Residue replacements in an antibody Fv designed against HPr

Target, the phosphocarrier protein HPr from Bacillota: MIERKVVLKNRTGLHARPASELVAFAKELPCRVYLEHNGKKAAADSILQLLALGAKEGSELVLSADGEGDKHSVEKLEAFLAILEG

Starting Fv: VH: QVQLQQSGPRLVRPSQTLSLTCAISGDSITSDDVEWSWIRQSPSRGLEWLGRTYFVDRWANDYAVSVKSRITVNPDTSRNQFTLQLNSVTPEDTALYYCAREKKGESLPGFYYFDYWGQGTLVTVSS VL: QSALTQPASVSGSPGQSITISCTGTSSGSLGRGVVNWYQQHPDKAPKVLLYEVSKRPSGVSSRFSGSKSGNTASLTISGLQAEDQADYHCSSVDKSFLRVFGGGTKLTVL

Modelled complex:
């Protein structure tokens, strides 16, 4: 199991368009990654769960994964979120 | 003093598999914060990244979309080398092929640069 | 689709300064991303010149400098010398972190 803290930096946060880009990226990962915000947890490959997080610019997210390829998957998603726009 | 030494055939027939090897000295293929790539260069396309292999907790690969269906990059830890296989080649695959090490940058996660390159292998695809 | 755009050629005289541009076609690639620069002399492998926009590896002259503003990165070579005659390539990543290169710029020292 692996955890990483990231701060969401894009203007609209995990609104529809950035969230759908995140879903598309996350589906390519070998391990499912979860995002946690204010006690809510969402699968990175679920558009509905991501939208329900309510994450905005400046939100602190905890990325987590547990399984084969978990470290690789969390590192790739961390990098993606660092440059996410919209 | 990291050095990358390439080897492999220079002439390949259409529809066959192009295979190249990159031997690493002065570093380990499993070293932290580095990744191992193949790049090719042609007059019409310039430099074109093909794919990489890298080790985190397991071996993983990423491939350029243009070749993803035909490419395999394999590590060989026992020989400290990595290989390129490109299937079903056509004359459009004629190019100068390089292996390269990617070193992790310092500022943003996920950014690397090619700090060591092999000497290059000109591969001609022709009947 | 989105490649990095470089001028095909630039030229300068010894002692002058020149600038080579590298423009992203997607705001995601060069927006908050970084760019690397490679120098390639004829019949030689490329060599890293700058990484992370402006950082010089050990052994690279301070005559080489880099900057980025928005979607355009620039390589500046001051005090141009004959041995600077080479091809120059910029590199970055696309939104999927797949590596991309510019088309290359041939620098001629007159």
């Amino acid at each position: 199991m692996i955890e990483r803290k990231v701060v969401l930096k894009n203007r609209t946060g995990l609104h529809a368009r950035p969230a759908s880009e995140l879903v598309a990226f996350a589906k390519e990962l070998p391990c499912r990654v979860y995002l946690e915000h204010n006690g809510k947890k969402a699968a990175a490959d679920s558009i509905l769960q991501l939208l329900a997080l309510g994450a905005k610019e400046g939100s602190e997210l905890v990325l987590s994964a547990d399984g084969e390829g978990d470290k690789h998957s969390v590192e790739k998603l961390e990098a993606f979120l660092a440059i996410l726009e919209g | 003093q990291v050095q990358l030494q390439q080897s492999g055939p220079r002439l390949v027939r259409p529809s066959q598999t192009l295979s190249l090897t990159c031997a690493i000295s002065g570093d380990s293929i499993t070293s932290d914060d580095v990744e191992w790539s193949w790049i090719r260069q042609s007059p019409s396309r310039g430099l074109e990244w093909l794919g990489r292999t890298y080790f985190v907790d397991r071996w993983a690969n990423d491939y350029a979309v243009s070749v993803k269906s035909r490419i395999t990059v394999n590590p060989d830890t026992s020989r400290n080398q990595f290989t390129l296989q490109l299937n079903s080649v056509t004359p459009e695959d004629t190019a100068l092929y390089y292996c390269a090490r990617e070193k992790k940058g310092e500022s943003l996660p996920g950014f690397y640069y090619f700090d060591y390159w092999g000497q290059g292998t000109l591969v001609t695809v022709s009947s | 689709q989105s490649a990095l755009t470089q001028p095909a050629s630039v030229s300068g005289s010894p002692g002058q300064s020149i600038t080579i541009s590298c423009t992203g076609t997607s705001s995601g690639s060069l927006g908050r991303g970084v760019v690397n620069w490679y120098q390639q002399h004829p019949d030689k492998a490329p060599k890293v010149l700058l990484y992370e926009v402006s950082k010089r590896p050990s052994g690279v002259s301070s005559r080489f400098s880099g900057s980025k503003s928005g979607n355009t990165a620039s390589l500046t070579i001051s005090g141009l010398q004959a041995e600077d005659q080479a091809d120059y390539h910029c590199s970055s990543v696309d939104k999927s972190f797949l590596r991309v290169f510019g088309g290359g710029t041939k620098l001629t020292v007159l």

The site is a mostly helical face of HPr. It has a hydrophobic patch (F25, A79, F80, I83) with acidic residues around it (E21, E28, E85), and a polar stretch running from E68 to K76. At the start, VL F97, VH P109 and VH F111 cover the hydrophobic region, VL R32 reaches the target's C-terminal end, CDR-H2 lies against K71 and H72, and VH D62 forms a salt bridge with K76.

Binder residues carry VH or VL throughout, and residues without a chain label are the target's. Numbering is sequential along each chain. All structures and effects on binding come from computation, with nothing measured at the bench. Each variant is made from, and compared with, the parent sequence, meaning the best design so far.

Variant 1, VL G28R/K95P, is predicted to be damaging. In the parent sequence VL K95 pairs with E21, while VL G28 has no lasting contact. Proline removes that charge and may distort CDR-L3, but the complex cannot be modelled reliably, and the two replacements cannot be separated.

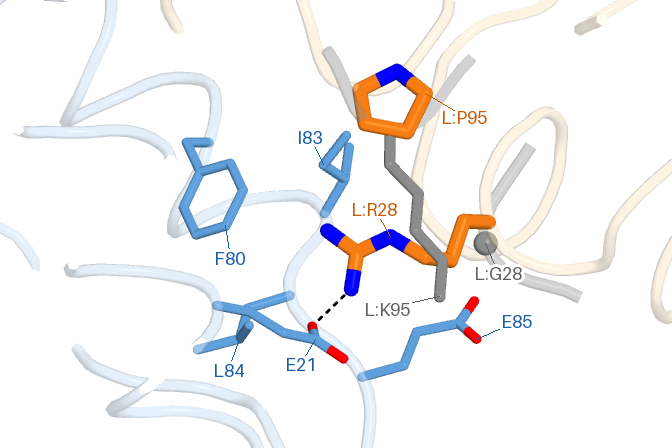
VL K95P and VL G28R, with old side chains in gray, new ones in orange, and target E21, F80, I83, L84 and E85 in blue. These views use one predicted model apiece and draw its polar contacts as dashes; the text counts only contacts that most of the models share.

Variant 2 carries VL R32D alone, and the prediction is strongly damaging. The arginine rests against K9 and I83 and hydrogen bonds to the L84 backbone. With aspartate, no dependable binding geometry emerges. It is probably too short to make these contacts, and it brings negative charge toward E85.

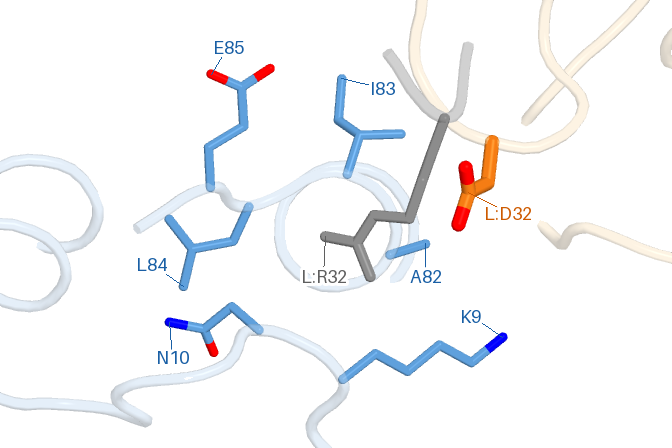
VL R32D with target K9, I83, L84 and E85.

Variant 3 combines VH R58N with VL G31N/F97P and is predicted to be severely damaging. VH R58 and VL G31 only graze the target, whereas VL F97 sits on A79, F80 and I83. Loss of that ring is the likeliest cause, although three residues change and the variant's placement on HPr is uncertain.

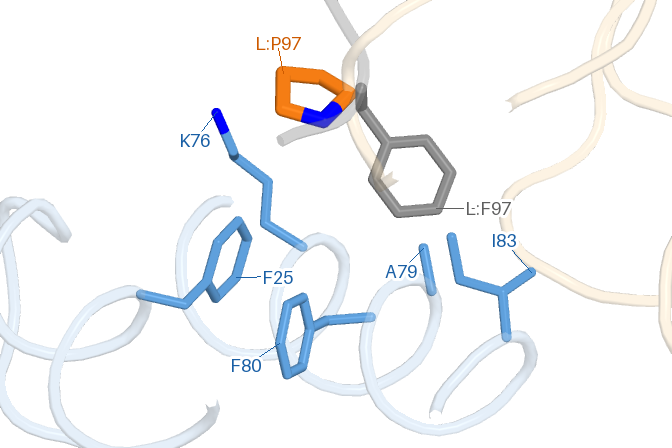
VL F97P with target F25, K76, A79, F80 and I83.

For variant 4, VH F111R with VL S27G, the predicted effect is strongly damaging. VH F111 lies against I83, and VL S27 has no consistent partner. The new complex is too uncertain to read, but a charged group would plausibly be a poor neighbor for the hydrocarbon side chain of I83.

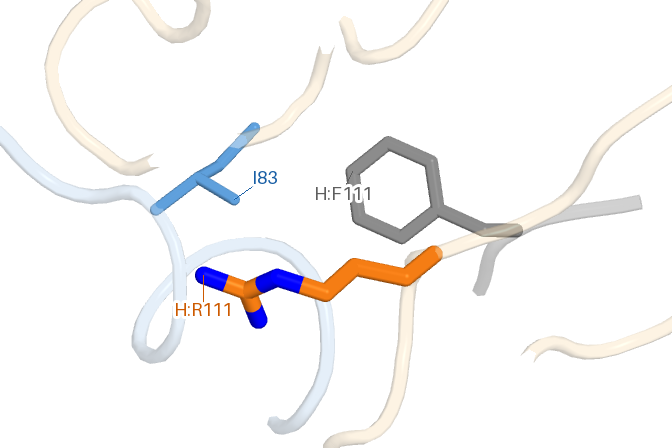
VH F111R with target I83.

Variant 5, VH Y54H with VL K95R/S96M, is predicted to be advantageous. Where VL S96 only brushes F25, methionine packs against F25 and E28, and its backbone hydrogen bonds to K76. VL R95 gives up the lysine's salt bridge to E21 and just reaches F25. VH H54 meets H72 more lightly than the tyrosine does, and VH A60 now settles against H72. Wider coverage of the hydrophobic patch by a flexible, nonpolar side chain may explain the gain, though no replacement is isolated. All three enter the parent sequence.

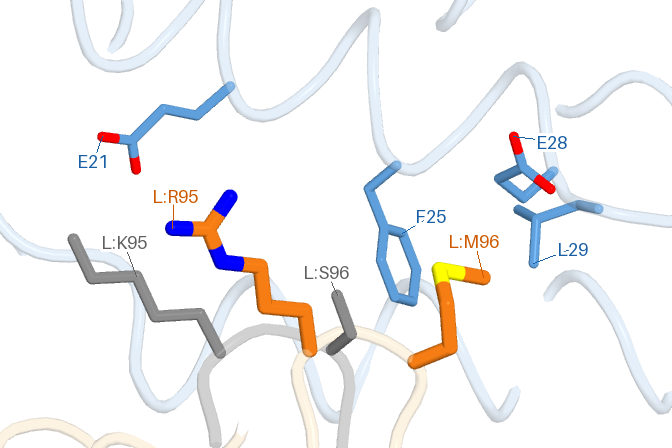
VL S96M and VL K95R with target E21, F25, E28 and L29.

In variant 6, the single replacement VL F97D is predicted to be severely damaging. The ring's contacts with F25, A79, F80 and I83 give way to a salt bridge with K76, and VL M96 loses its packing against E28. VL R95 also gains salt bridges to E21 and E85. The new ion pairs apparently cannot make up for uncovering the hydrophobic patch.

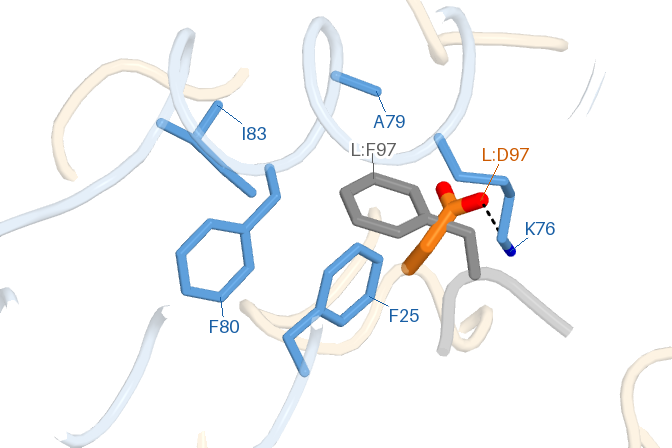
VL F97D with target F25, K76, A79, F80 and I83.

Variant 7 restores two starting residues through VH H54Y and VL M96S, a change predicted to be damaging. The tyrosine packs against and hydrogen bonds to H72, and VL R95 pairs with E21. However, the serine hardly reaches F25, and VH A60 comes away from H72. VL K95R, the only remaining difference from the start, therefore does not reproduce the gain of variant 5 by itself.

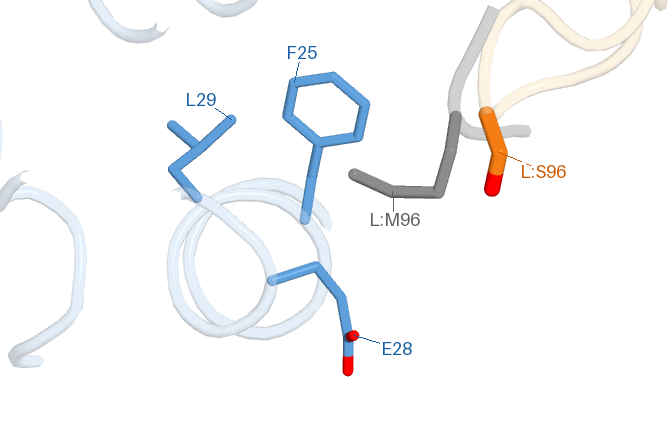
VL M96S with target F25, E28 and L29.

Variant 8, VL R32M, is damaging in the prediction. In the current parent sequence the arginine forms salt bridges with E21 and E85 and lies along I83 and E85. Methionine holds no stable contact. Taken with variant 2, this suggests that length is not enough and that the charged, hydrogen-bonding tip matters.

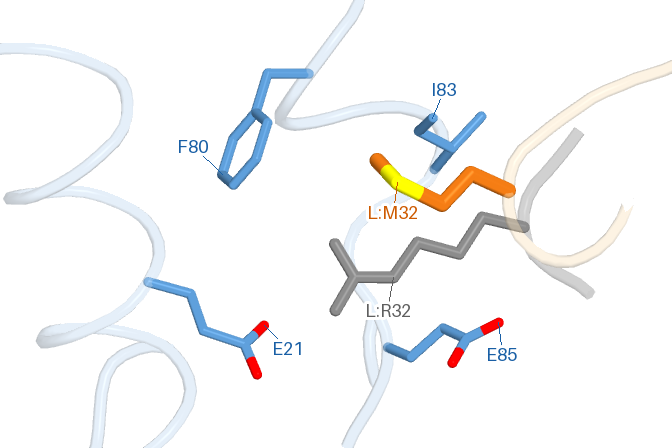
VL R32M with target E21, F80, I83 and E85.

A strongly damaging effect is predicted for variant 9, VH E35Y with VL G31S/M96S. It removes the methionine that covers F25 and E28, while VH E35 and VL G31 have little or no target contact to lose. The Fv cannot be placed with confidence, so the contacts do not explain the size of the drop.

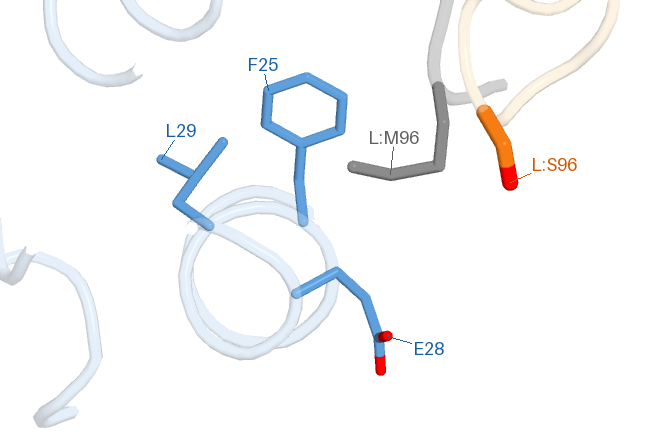
VL M96S with target F25, E28 and L29.

Variant 10, VH R58L/A60G, is predicted to be advantageous. VH R58 only skims G67 and D70, and the leucine makes no regular contact. VH G60 exchanges the alanine's packing against H72 for a backbone hydrogen bond to it. VH R52 also gains a hydrogen bond to H72 and VH D57 meets K71, although VH E35 now lies near the like-charged E75. Removing a methyl group may let CDR-H2 fit around H72, but the leucine could contribute too. Both replacements are carried forward.

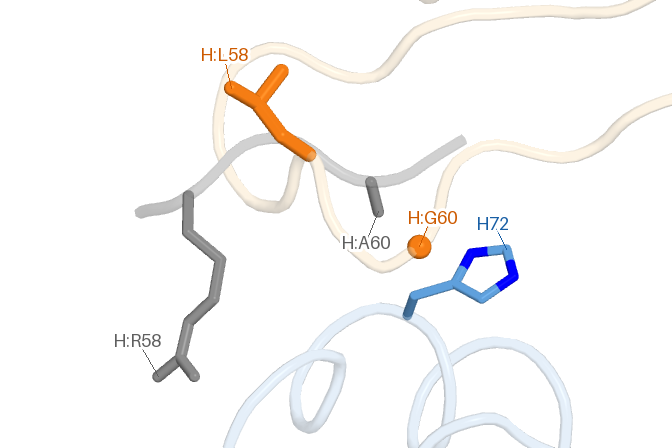
VH A60G and VH R58L with target H72, the old binder superimposed on the new pose.

For variant 11, VH W59G alone, the prediction is advantageous. Tryptophan leans on E68, whereas glycine makes only glancing contact with P30, E68 and G69. The new interactions appear in CDR-H1, where VH E35 forms a salt bridge with K71 and both hydrogen bonds to and packs against H72. A smaller, more flexible residue probably lets the neighboring polar groups seat better. This variant becomes the parent sequence.

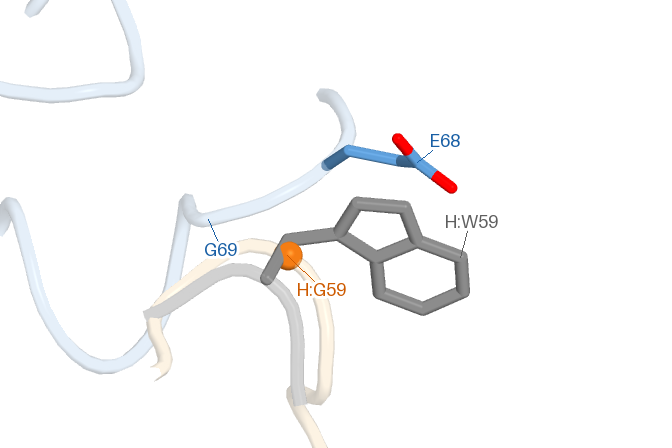
VH W59G with target E68 and G69.

Variant 12, VH D57H/G59Y/Y112N, is predicted to be damaging. VH D57 hydrogen bonds to the backbone of G69, K71 and H72, as suits a carboxylate at the start of a helix, and VH Y112 hydrogen bonds to E75. Neither replacement keeps a steady contact, and VH Y59 merely grazes G69. The VH E35 salt bridge and the VH R52 hydrogen bond also go. New packing by VH L108 on I83 and VH P109 on A79 seems too little to compensate.

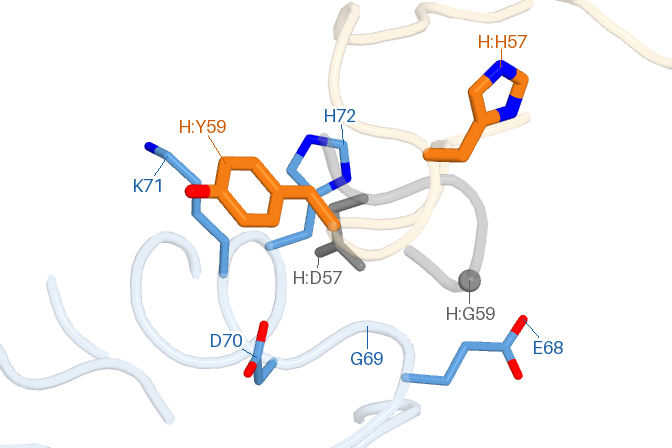
VH D57H and VH G59Y with target E68, G69, D70, K71 and H72.

Variant 13 pairs VH G59W with VL G33L, and the predicted result is severely damaging. The tryptophan finds no lasting partner, and VH E35 loses its hold on K71 and H72, reversing the gains of variant 11. VL L33, like the glycine it replaces, scarcely meets I83, so any added cost from it is not evident in its contacts.

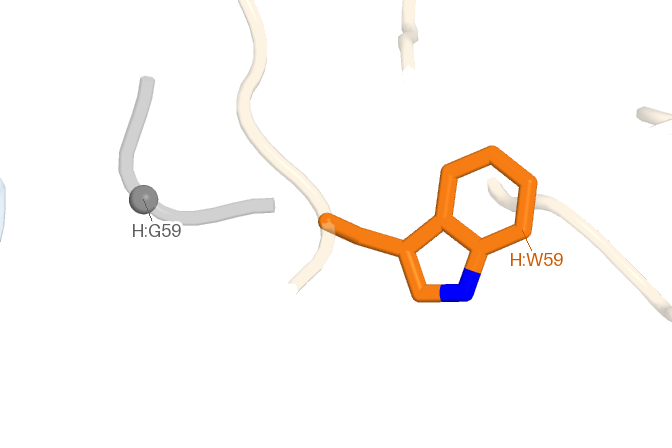
VH G59W, with the old binder superimposed on the new pose and no target residue near enough to draw.

Variant 14, VH E35L/R52Y with VL R95F, is predicted to be strongly damaging. Leucine loses the glutamate's interactions with K71 and H72. Tyrosine only brushes H72 and K76, where arginine hydrogen bonds to H72. VL F95 trades a salt bridge with E28 for packing against F25 and F80, while VH D57 and VL R32 lose hydrogen bonds to H72 and L84, respectively. The lost polar network likely outweighs both the extra packing and the relief of like-charge pairings near E75 and K76.

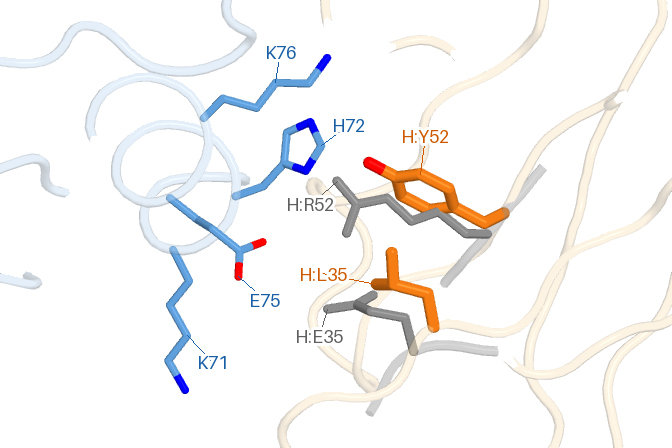
VH R52Y and VH E35L with target K71, H72, E75 and K76.

In variant 15, VH H54Y/G60A with VL M96S, the computed effect is strongly damaging. Tyrosine and alanine both press against H72, but the hydrogen bonds to it from VH G60 and VH R52 disappear, as does the salt bridge from VH E35 to K71. The serine keeps only faint contact with F25 and K76. Disturbing both halves of the site may explain why the drop is large.

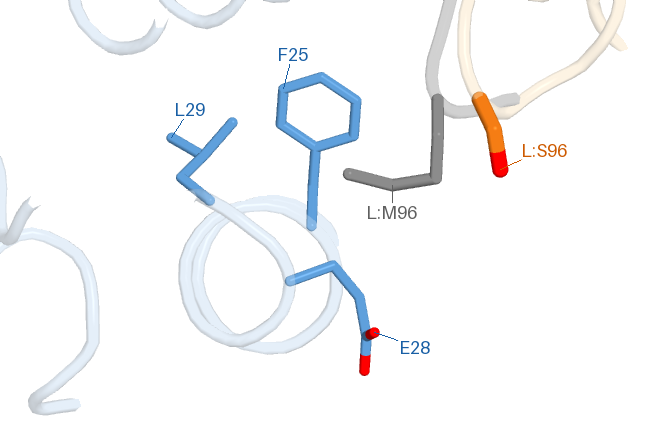
VL M96S with target F25, E28 and L29.

Variant 16, VH D57G/G59I with VL G33I, is predicted to be damaging. Glycine makes none of the aspartate's hydrogen bonds, while VH I59 and VL I33 only skim G69 and I83, respectively. VH R52 swaps its hydrogen bond to H72 for a salt bridge with E75, and VH E35 no longer packs against H72. As in variant 12, the cause could be the missing carboxylate, added bulk at VH 59, or both.

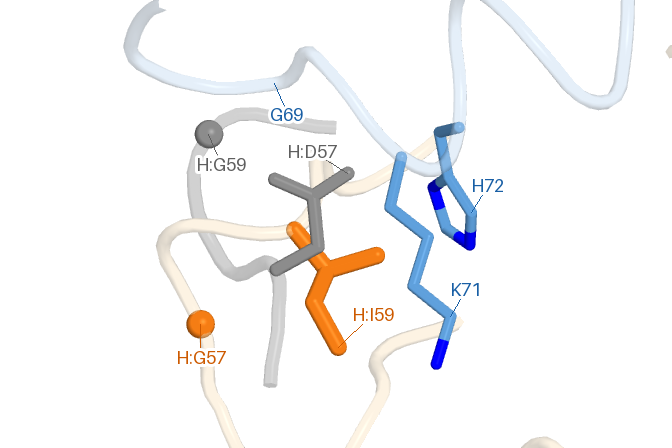
VH D57G and VH G59I with target G69, K71 and H72, the old binder superimposed on the new pose.

For variant 17, VH H54Y with VL F97W, the prediction is damaging. Tryptophan covers the same residues as phenylalanine: F25, K76, A79, F80 and I83. The tyrosine packs against K71 and H72, while VH E35 loses its salt bridge and VH R52 its grip on H72. Variant 15 shows the same losses, suggesting that tyrosine crowds this network, though a cost from tryptophan cannot be excluded.

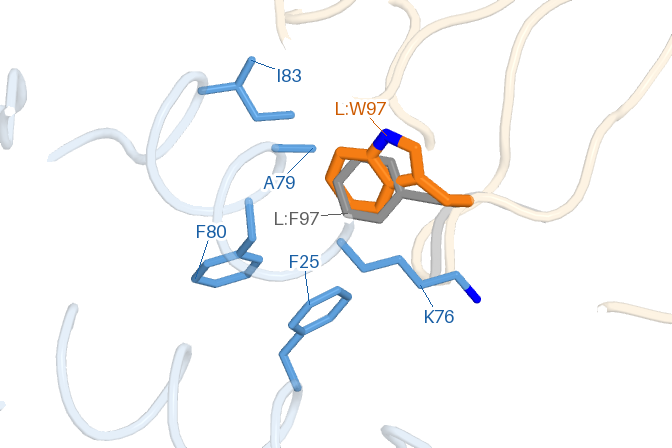
VL F97W with target F25, K76, A79, F80 and I83.

The best design is variant 11, which differs from the start by VH Y54H/R58L/W59G/A60G and VL K95R/S96M. Together these replacements are predicted to be strongly advantageous, and the interface is modelled with confidence.

Final Fv: VH: QVQLQQSGPRLVRPSQTLSLTCAISGDSITSDDVEWSWIRQSPSRGLEWLGRTHFVDLGGNDYAVSVKSRITVNPDTSRNQFTLQLNSVTPEDTALYYCAREKKGESLPGFYYFDYWGQGTLVTVSS VL: QSALTQPASVSGSPGQSITISCTGTSSGSLGRGVVNWYQQHPDKAPKVLLYEVSKRPSGVSSRFSGSKSGNTASLTISGLQAEDQADYHCSSVDRMFLRVFGGGTKLTVL

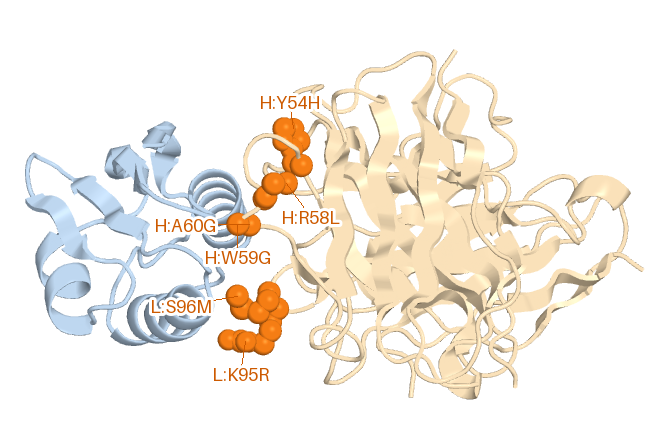
The whole final complex, with HPr in pale blue, the Fv in pale orange and side chains that differ from the start as orange spheres.

On the hydrophobic patch of HPr, the predictions favor nonpolar cover: phenylalanine at VL 97 across F25, A79, F80 and I83, methionine at VL 96 over F25 and E28, and phenylalanine at VH 111 on I83. At the acidic rim they favor arginine at VL 32. Single replacements support the choices at VL 32 and VL 97, while the other two rest on combined changes.

Around K71 and H72, the predictions favor a close polar fit, with carboxylates at VH 35 and VH 57, arginine at VH 52, tyrosine at VH 112 reaching E75, and glycines at VH 59 and VH 60. Of these, only VH 59 is tested alone. They disfavor charge or proline in place of the interface phenylalanines, loss of the VL 32 arginine, and bulky residues at VH 59 and probably VH 54, where direct packing appears to be worth less than the hydrogen bonds and salt bridge it displaces.